Nanobody replacements against a Bacillaceae 2OG-Fe(II) oxygenase

The target was a 2OG-Fe(II) oxygenase from Bacillaceae, possibly a single domain of it. The site spanned strands, loops and a short helical stretch, mixing aromatic and charged side chains.

Target sequence: MNGQVPAENGECLQILNYGLGEEYKPHFDFFPPHMVDAGKGGQRVGTFLIYLNEVGEGGETVFSKAGLSIVPNKGSAIYFHYANEQGQLDRLSVHSSLPVKKGEKWAATKWIRERNIFQSY

Starting nanobody (VHH): QVQLVESGGGLVQAGGSLRLACIASGRTLNLQLMAWFRQAPGKEREFVAAIAWNDGSTYYGESVKGRFTISRDNAKNTVYLQMNRLKPEDTAVYFCAAMKAYGGGFYLPENANFWGQGTQVTVSS

The predicted pose of the binder on its target:
């Protein structure tokens, strides 16, 4: 399905680098409910993840509960959405970045909030 | 390499206030989030508060919400923790932490990339 999220709900693009042996252990992108700041766009509802380079070995994005493993290919992207209209959070969205075994991994993320995070007058 | 130095800890009576500071130095360019954690004797390190560097979003642990305020001064690469209405259970070593990415697990100590040495806060009854 096409990206149906408003651009103004996106956080600033975040650039991530994983050197040799580095990983991001299993986690959710959404915040614990008690940590959600309603005045800063609220909860996260989805993630765009863009792979910026070819990783020599390792660095897969693994959704362990959903049973998916995604090899980081330069220029490819994934989107995953983990909140419904009632605010229920999808725990199948738990994921990790496996250790880089050769080379390094560069990725960009754009976390999408439920409301506009950048308000101005 | 990033170095974090905390200050402002001390002894205070219950109901009192303290202001902690954490100065970041070194290669701070790609830090995304600064946080405070605390560790009481015999307990695990506990998330206290965090502030996102680029948009200023703040996050608080449930036990400190409404009493503590995190803020930043980007010109000084400094993060502050204003602690009001302190209770004896706030007694702990307070650690500053910095993160290169802030996913939803920013409240977990294992996701911090850099740590300070800690500053003791003791709240007497």
């Amino acid at each position: 399905m096409n990206g149906q999220v408003p651009a103004e709900n996106g956080e600033c693009l975040q650039i991530l680098n994983y050197g040799l042996g580095e990983e991001y252990k299993p986690h959710f992108d959404f915040f614990p409910p008690h940590m959600v700041d309603a005045g800063k766009g609220g909860q996260r509802v989805g993630t765009f993840l863009i792979y910026l380079n070819e990783v020599g070995e390792g660095g897969e994005t693994v959704f362990s509960k959903a049973g998916l493993s995604i090899v980081p290919n330069k220029g490819s992207a994934i989107y995953f959405h983990y909140a419904n209209e009632q605010g229920q959070l999808d725990r199948l969205s738990v994921h990790s970045s496996l250790p880089v075994k050769k080379g390094e991994k560069w990725a960009a993320t754009k976390w999408i909030r439920e409301r506009n995070i950048f308000q101005s007058y | 390499q990033v170095q974090l130095v905390e200050s402002g800890g001390g002894l205070v009576q219950a109901g009192g206030s303290l202001r902690l500071a954490c100065i970041a130095s070194g290669r701070t360019l790609n830090l995304q989030l600064m946080a405070w954690f605390r560790q009481a004797p015999g307990k695990e390190r506990e998330f206290v508060a965090a502030i996102a560097w680029n948009d200023g979003s703040t996050y608080y642990g449930e036990s400190v919400k409404g009493r503590f305020t995190i803020s930043r001064d980007n010109a000084k690469n400094t993060v502050y923790l204003q602690m009001n209405r302190l209770k004896p259970e706030d007694t702990a070593v307070y650690f500053c932490a910095a993160m290169k990415a802030y996913g939803g697990g920013f409240y977990l100590p294992e996701n911090a990339n850099f740590w300070g040495q800690g500053t003791q806060v003791t709240v007497s009854s």

All structures, and all verdicts on whether binding rose, fell or held, were computed rather than measured. Numbering runs sequentially along each chain, without an antibody scheme. Each design was made from, and compared with, the best so far, called the reference.

1. Tyrosine in place of Gly104, in CDR3, ranked lower than the starting nanobody. The glycine had formed a backbone-to-backbone hydrogen bond with target Phe28, and with tyrosine the nanobody could not be placed reliably. Such a close approach may leave little room for a side chain.

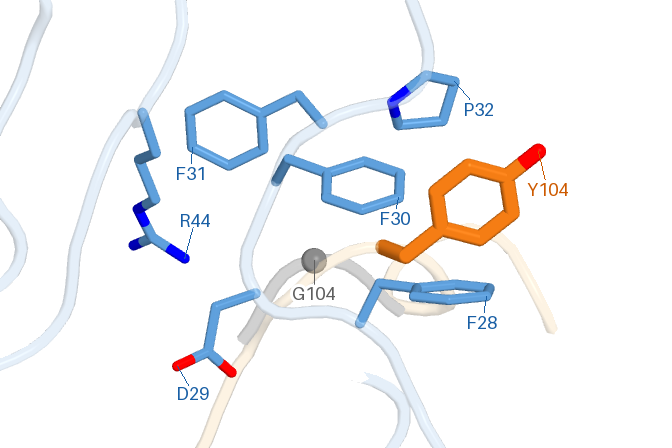
Tyrosine (orange) in place of Gly104 (gray), with target residues in blue, including Phe28, Asp29 and Arg44. Throughout, dashed lines are the polar contacts of just the one model drawn; some don't hold up in repeat predictions, and the text doesn't count them.

2. With aspartate in place of CDR3 Tyr102, the design ranked about level, so the reference stood. Packing on target Phe31 and a backbone hydrogen bond to target Arg44 gave way to a bond with target Gln14 and contact with target Trp111. Binder Tyr59 lost its bond to target Arg113, but new contacts with target Tyr24 and Lys25 may have compensated.

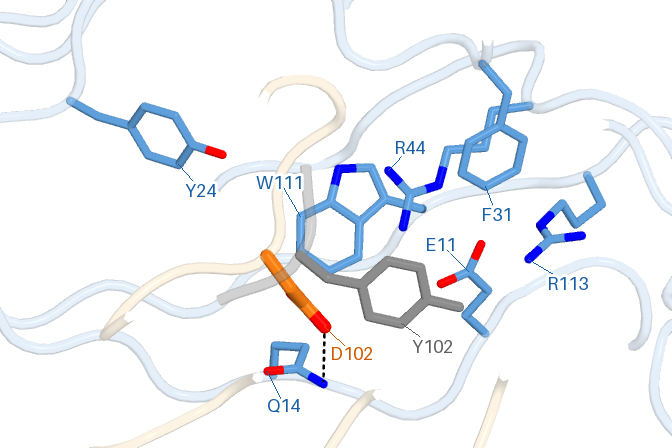
Aspartate in place of Tyr102, with target Gln14, Phe31, Arg44 and Trp111.

3. Isoleucine in place of Ser57, in CDR2, was superior by the score and became the reference. Serine had only grazed target Lys40 and Arg113, whereas isoleucine made a hydrophobic contact with target Ile117. Binder Asn54 and Asp55 gained hydrogen bonds to target Gln14 and Cys12, respectively. Together these apparently outweighed lost framework contacts with target His34.

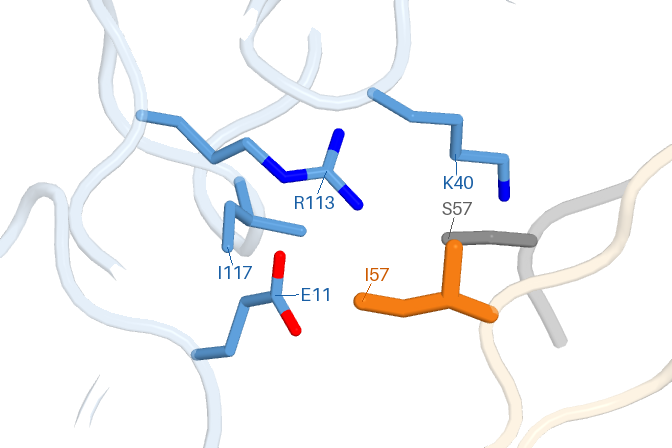
Isoleucine in place of Ser57, with target Lys40, Arg113 and Ile117.

4. Arginine in place of Gly103, together with threonine in place of Gly104, ranked far lower. The glycine backbones had bonded to target Tyr24 and Phe28, and no dependable arrangement emerged without them. Crowding or backbone strain was plausible, though neither replacement could be blamed alone.

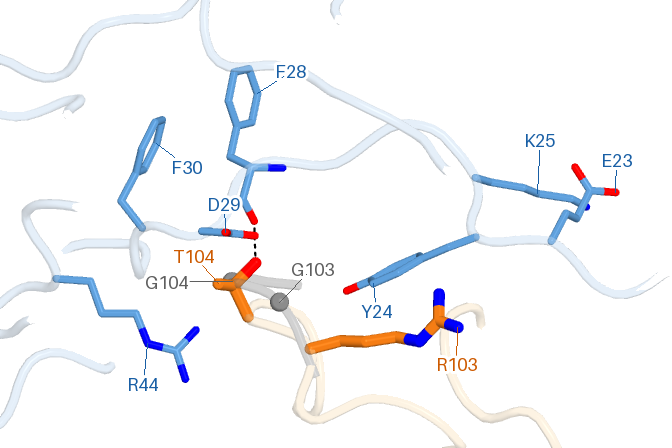
Arginine and threonine in place of Gly103 and Gly104, with target Tyr24 and Phe28.

5. A design with asparagine in place of Phe106 and valine in place of Tyr107 was inferior by the score. The two CDR3 rings had covered target Phe31, Pro32 and Met35. Asparagine merely brushed that proline, valine found no lasting partner, and the nanobody shifted, suggesting that at least one ring helped seat it.

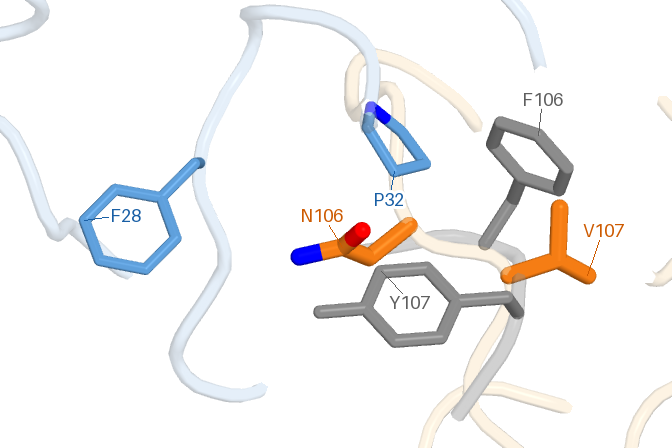
Asparagine and valine in place of Phe106 and Tyr107, with target Phe28 and Pro32 and the old binder overlaid on the new pose.

6. Valine in place of CDR2 Tyr59 ranked lower. Tyrosine had rested against target Phe31 and hydrogen-bonded to target Arg113. Valine, probably too short for either, only skimmed target Met35.

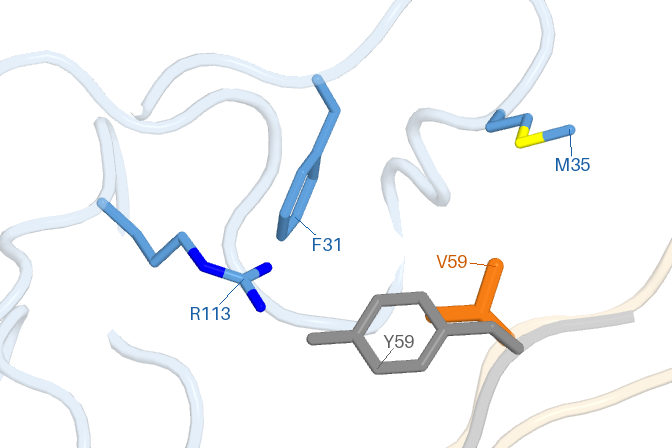
Valine in place of Tyr59, with target Phe31, Met35 and Arg113.

7. Combining tyrosine in place of Asp55 with proline in place of Gly103 was far inferior by the score. In CDR2, tyrosine kept the bond to the backbone of target Cys12 and removed a like charge near target Glu11, although binder Ile57 lost contact with target Ile117. Proline lay against target Tyr24 and His27 without glycine's backbone bond to the former. Proline lacks an amide hydrogen and stiffens a loop, making it the likelier cause, but it was not tested alone.

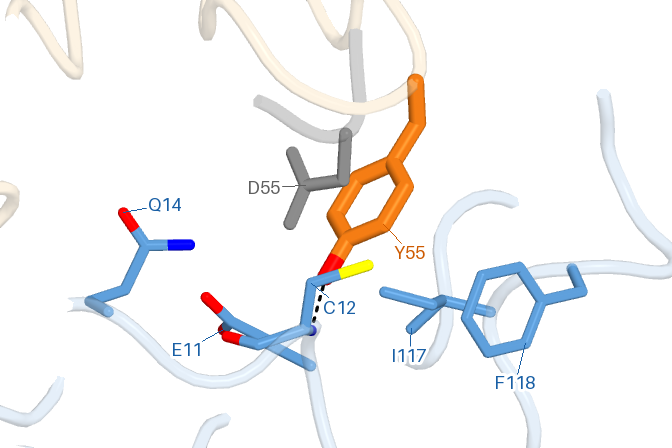
Tyrosine in place of Asp55, with target Glu11, Cys12, Ile117 and Phe118.

8. Proline in place of Gly104 ranked far lower. Where glycine had paired with the backbone of target Phe28, no trustworthy complex was obtained. As with tyrosine and threonine, this suggested a need for glycine's small size or backbone freedom.

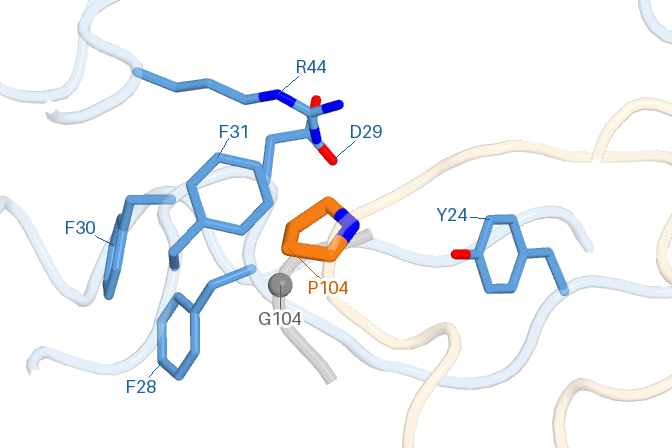
Proline in place of Gly104, with target Tyr24, Phe28 and Asp29.

9. With leucine in place of Tyr59, the design was inferior by the score. Leucine preserved the packing on target Phe31 but could not bond to target Arg113. Hydrophobic contact alone seemed a poor substitute for tyrosine's flat ring and hydroxyl.

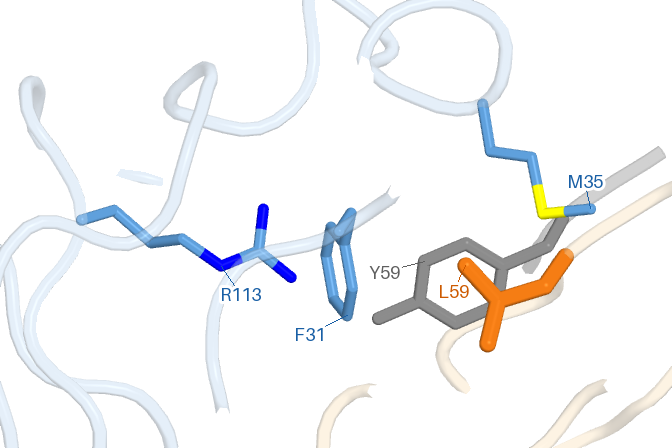
Leucine in place of Tyr59, with target Phe31, Met35 and Arg113.

10. Aspartate in place of CDR3 Gly105 ranked higher and was carried forward. This glycine had no stable partner, whereas aspartate hydrogen-bonded to target Tyr24 and packed against it and target His27. A carboxylate is a good acceptor for a tyrosine hydroxyl, which may explain the gain despite hydrogen bonds lost by binder Tyr59, Lys100 and Tyr102.

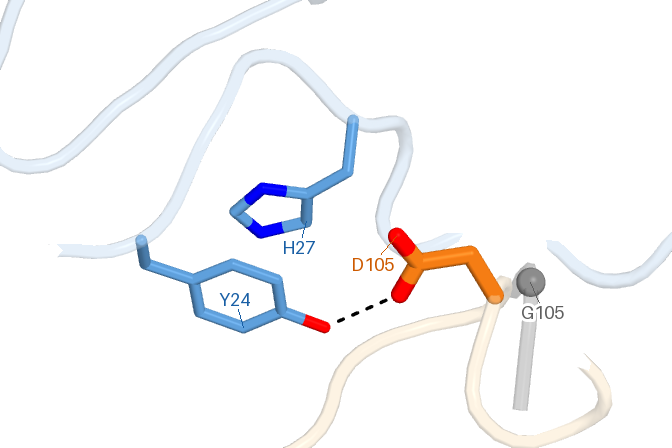
Aspartate in place of Gly105, with target Tyr24 and His27.

11. Tyrosine in place of Asp105 was inferior by the score. The ring settled on target Phe28 and Pro32, giving up target Tyr24 and His27, and binder Phe47 lost contact with target Met35. The new packing apparently did not repay the lost polar contact.

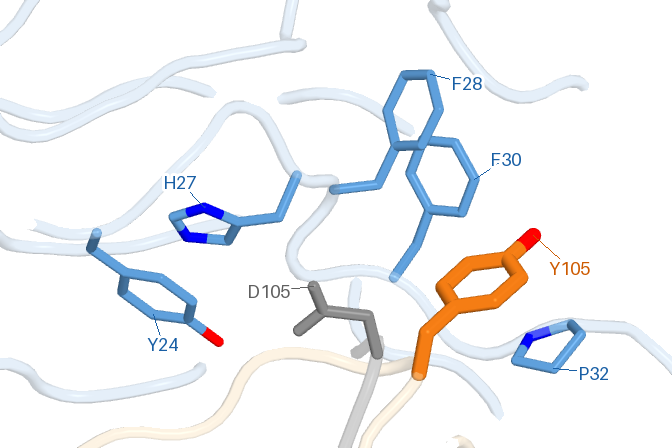
Tyrosine in place of Asp105, with target Tyr24, His27, Phe28 and Pro32.

12. Arginine in place of Tyr59 plus proline in place of Gly103 ranked far lower. Arginine still lay on target Phe31 but brought positive charge near target Lys40 and Arg113. Proline again removed the backbone bond to target Tyr24, and binder Asp105 lost its bond there too. Repulsion and loop distortion could both have contributed.

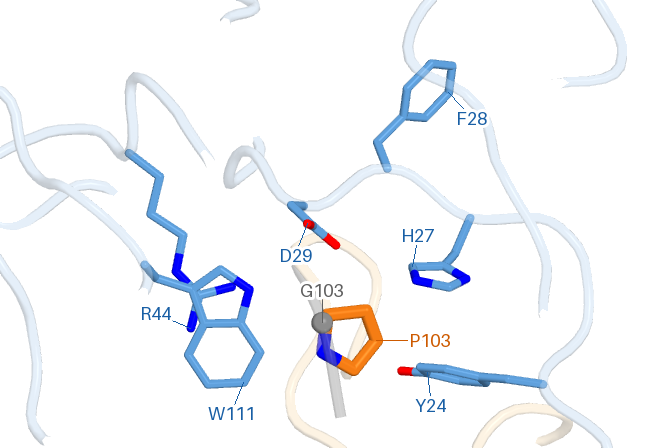
Proline in place of Gly103, with target Tyr24, His27 and Arg44.

13. With aspartate in place of Asn54 and arginine in place of Phe106, the design was far inferior by the score. Asparagine had bonded to the backbone of target Leu13, and aspartate, lacking its side-chain donor, hardly reached that residue. Arginine kept contact with target Phe31 but lost target Met35, putting a charge on a hydrophobic patch. Either change could have been costly.

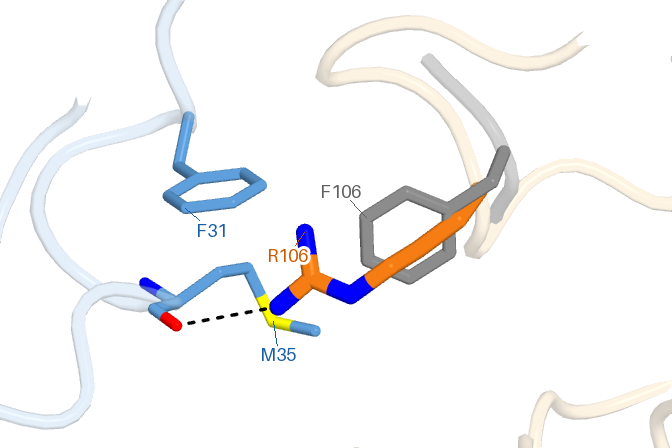
Arginine in place of Phe106, with target Phe31 and Met35.

14. Leucine in place of Asn30 and aspartate in place of Tyr107 together ranked higher, and both were kept. In CDR1, leucine packed against target Asn17, which asparagine had scarcely met. Aspartate retained tyrosine's contact with target Met35 but not target Pro32, while binder Tyr59 and Gly103 gained bonds to target Arg113 and Arg44, respectively. The credit could not be divided, but a ring at binder position 107 appeared dispensable.

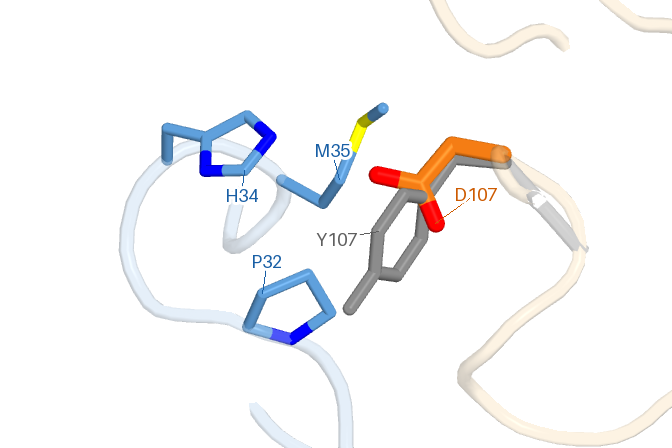
Aspartate in place of Tyr107, with target Pro32, His34 and Met35.

15. Serine in place of Asp105 ranked far lower. It lost the hydrogen bond and packing with target Tyr24 and made only glancing contact with target Phe28 and Pro32. A small polar group seemed insufficient without aspartate's reach or charge.

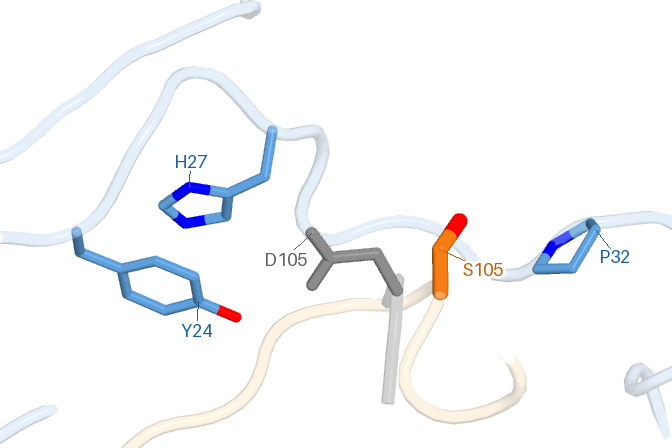
Serine in place of Asp105, with target Tyr24, His27 and Pro32.

16. Serine in place of Ile57, paired with arginine in place of Met99, was superior by the score and became the reference. The restored serine gave up contacts with target Glu11 and Ile117, and binder Asp55 left target Cys12. In CDR3, arginine hydrogen-bonded to target Tyr24, where methionine had held no steady contact. Binder Leu30, Lys100 and Gly104 also gained contacts with target Trp106, Glu22 and Asp29, respectively. These gains plausibly outweighed the CDR2 losses, though neither replacement was isolated here.

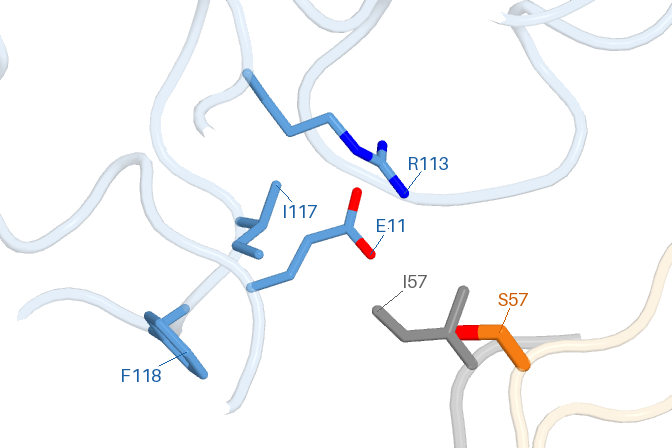
Serine in place of Ile57, with target Glu11, Arg113 and Ile117.

17. Phenylalanine in place of Leu30 with asparagine in place of Arg99 ranked far lower. Like leucine, phenylalanine touched target Asn17 and Trp106. The shorter asparagine lost arginine's bond to target Tyr24, and binder Asp105 also disengaged from that tyrosine. This was the likeliest cost, although an effect of the bulkier phenylalanine could not be excluded.

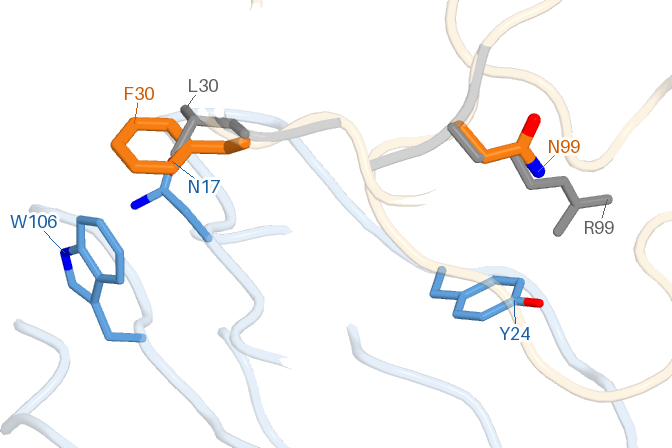
Phenylalanine and asparagine in place of Leu30 and Arg99, with target Asn17, Tyr24 and Trp106.

Design 16 was the best overall, ranking far higher than the start with a confidently predicted interface. It carried Leu30, Arg99, Asp105 and Asp107, with position 57 back to serine.

Final sequence: QVQLVESGGGLVQAGGSLRLACIASGRTLLLQLMAWFRQAPGKEREFVAAIAWNDGSTYYGESVKGRFTISRDNAKNTVYLQMNRLKPEDTAVYFCAARKAYGGDFDLPENANFWGQGTQVTVSS

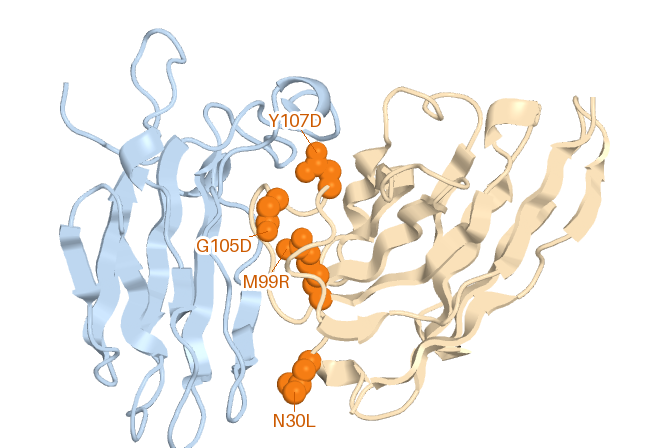
The final complex, with the target pale blue, the binder pale orange and side chains that differ from the start as orange spheres.

The predictions favored a CDR3 gathered around target Tyr24, with hydrogen bonds from a long arginine at binder position 99, an aspartate at 105 and the backbone of Gly103. Binder Gly104 paired with the backbone of target Phe28 and Asp29. Aromatic rings at binder positions 59 and 106 suited the hydrophobic patch around target Phe31 and Met35. Binder Leu30 and Asp107 were favored only as a pair, while positions 57 and 102 appeared more forgiving.

The predictions argued against proline or other side chains at binder positions 103 and 104, aliphatic residues at 59, and serine or tyrosine at 105. On the weaker evidence of paired replacements, they also disfavored arginine at 59, asparagine at 99, and polar or charged residues at 106.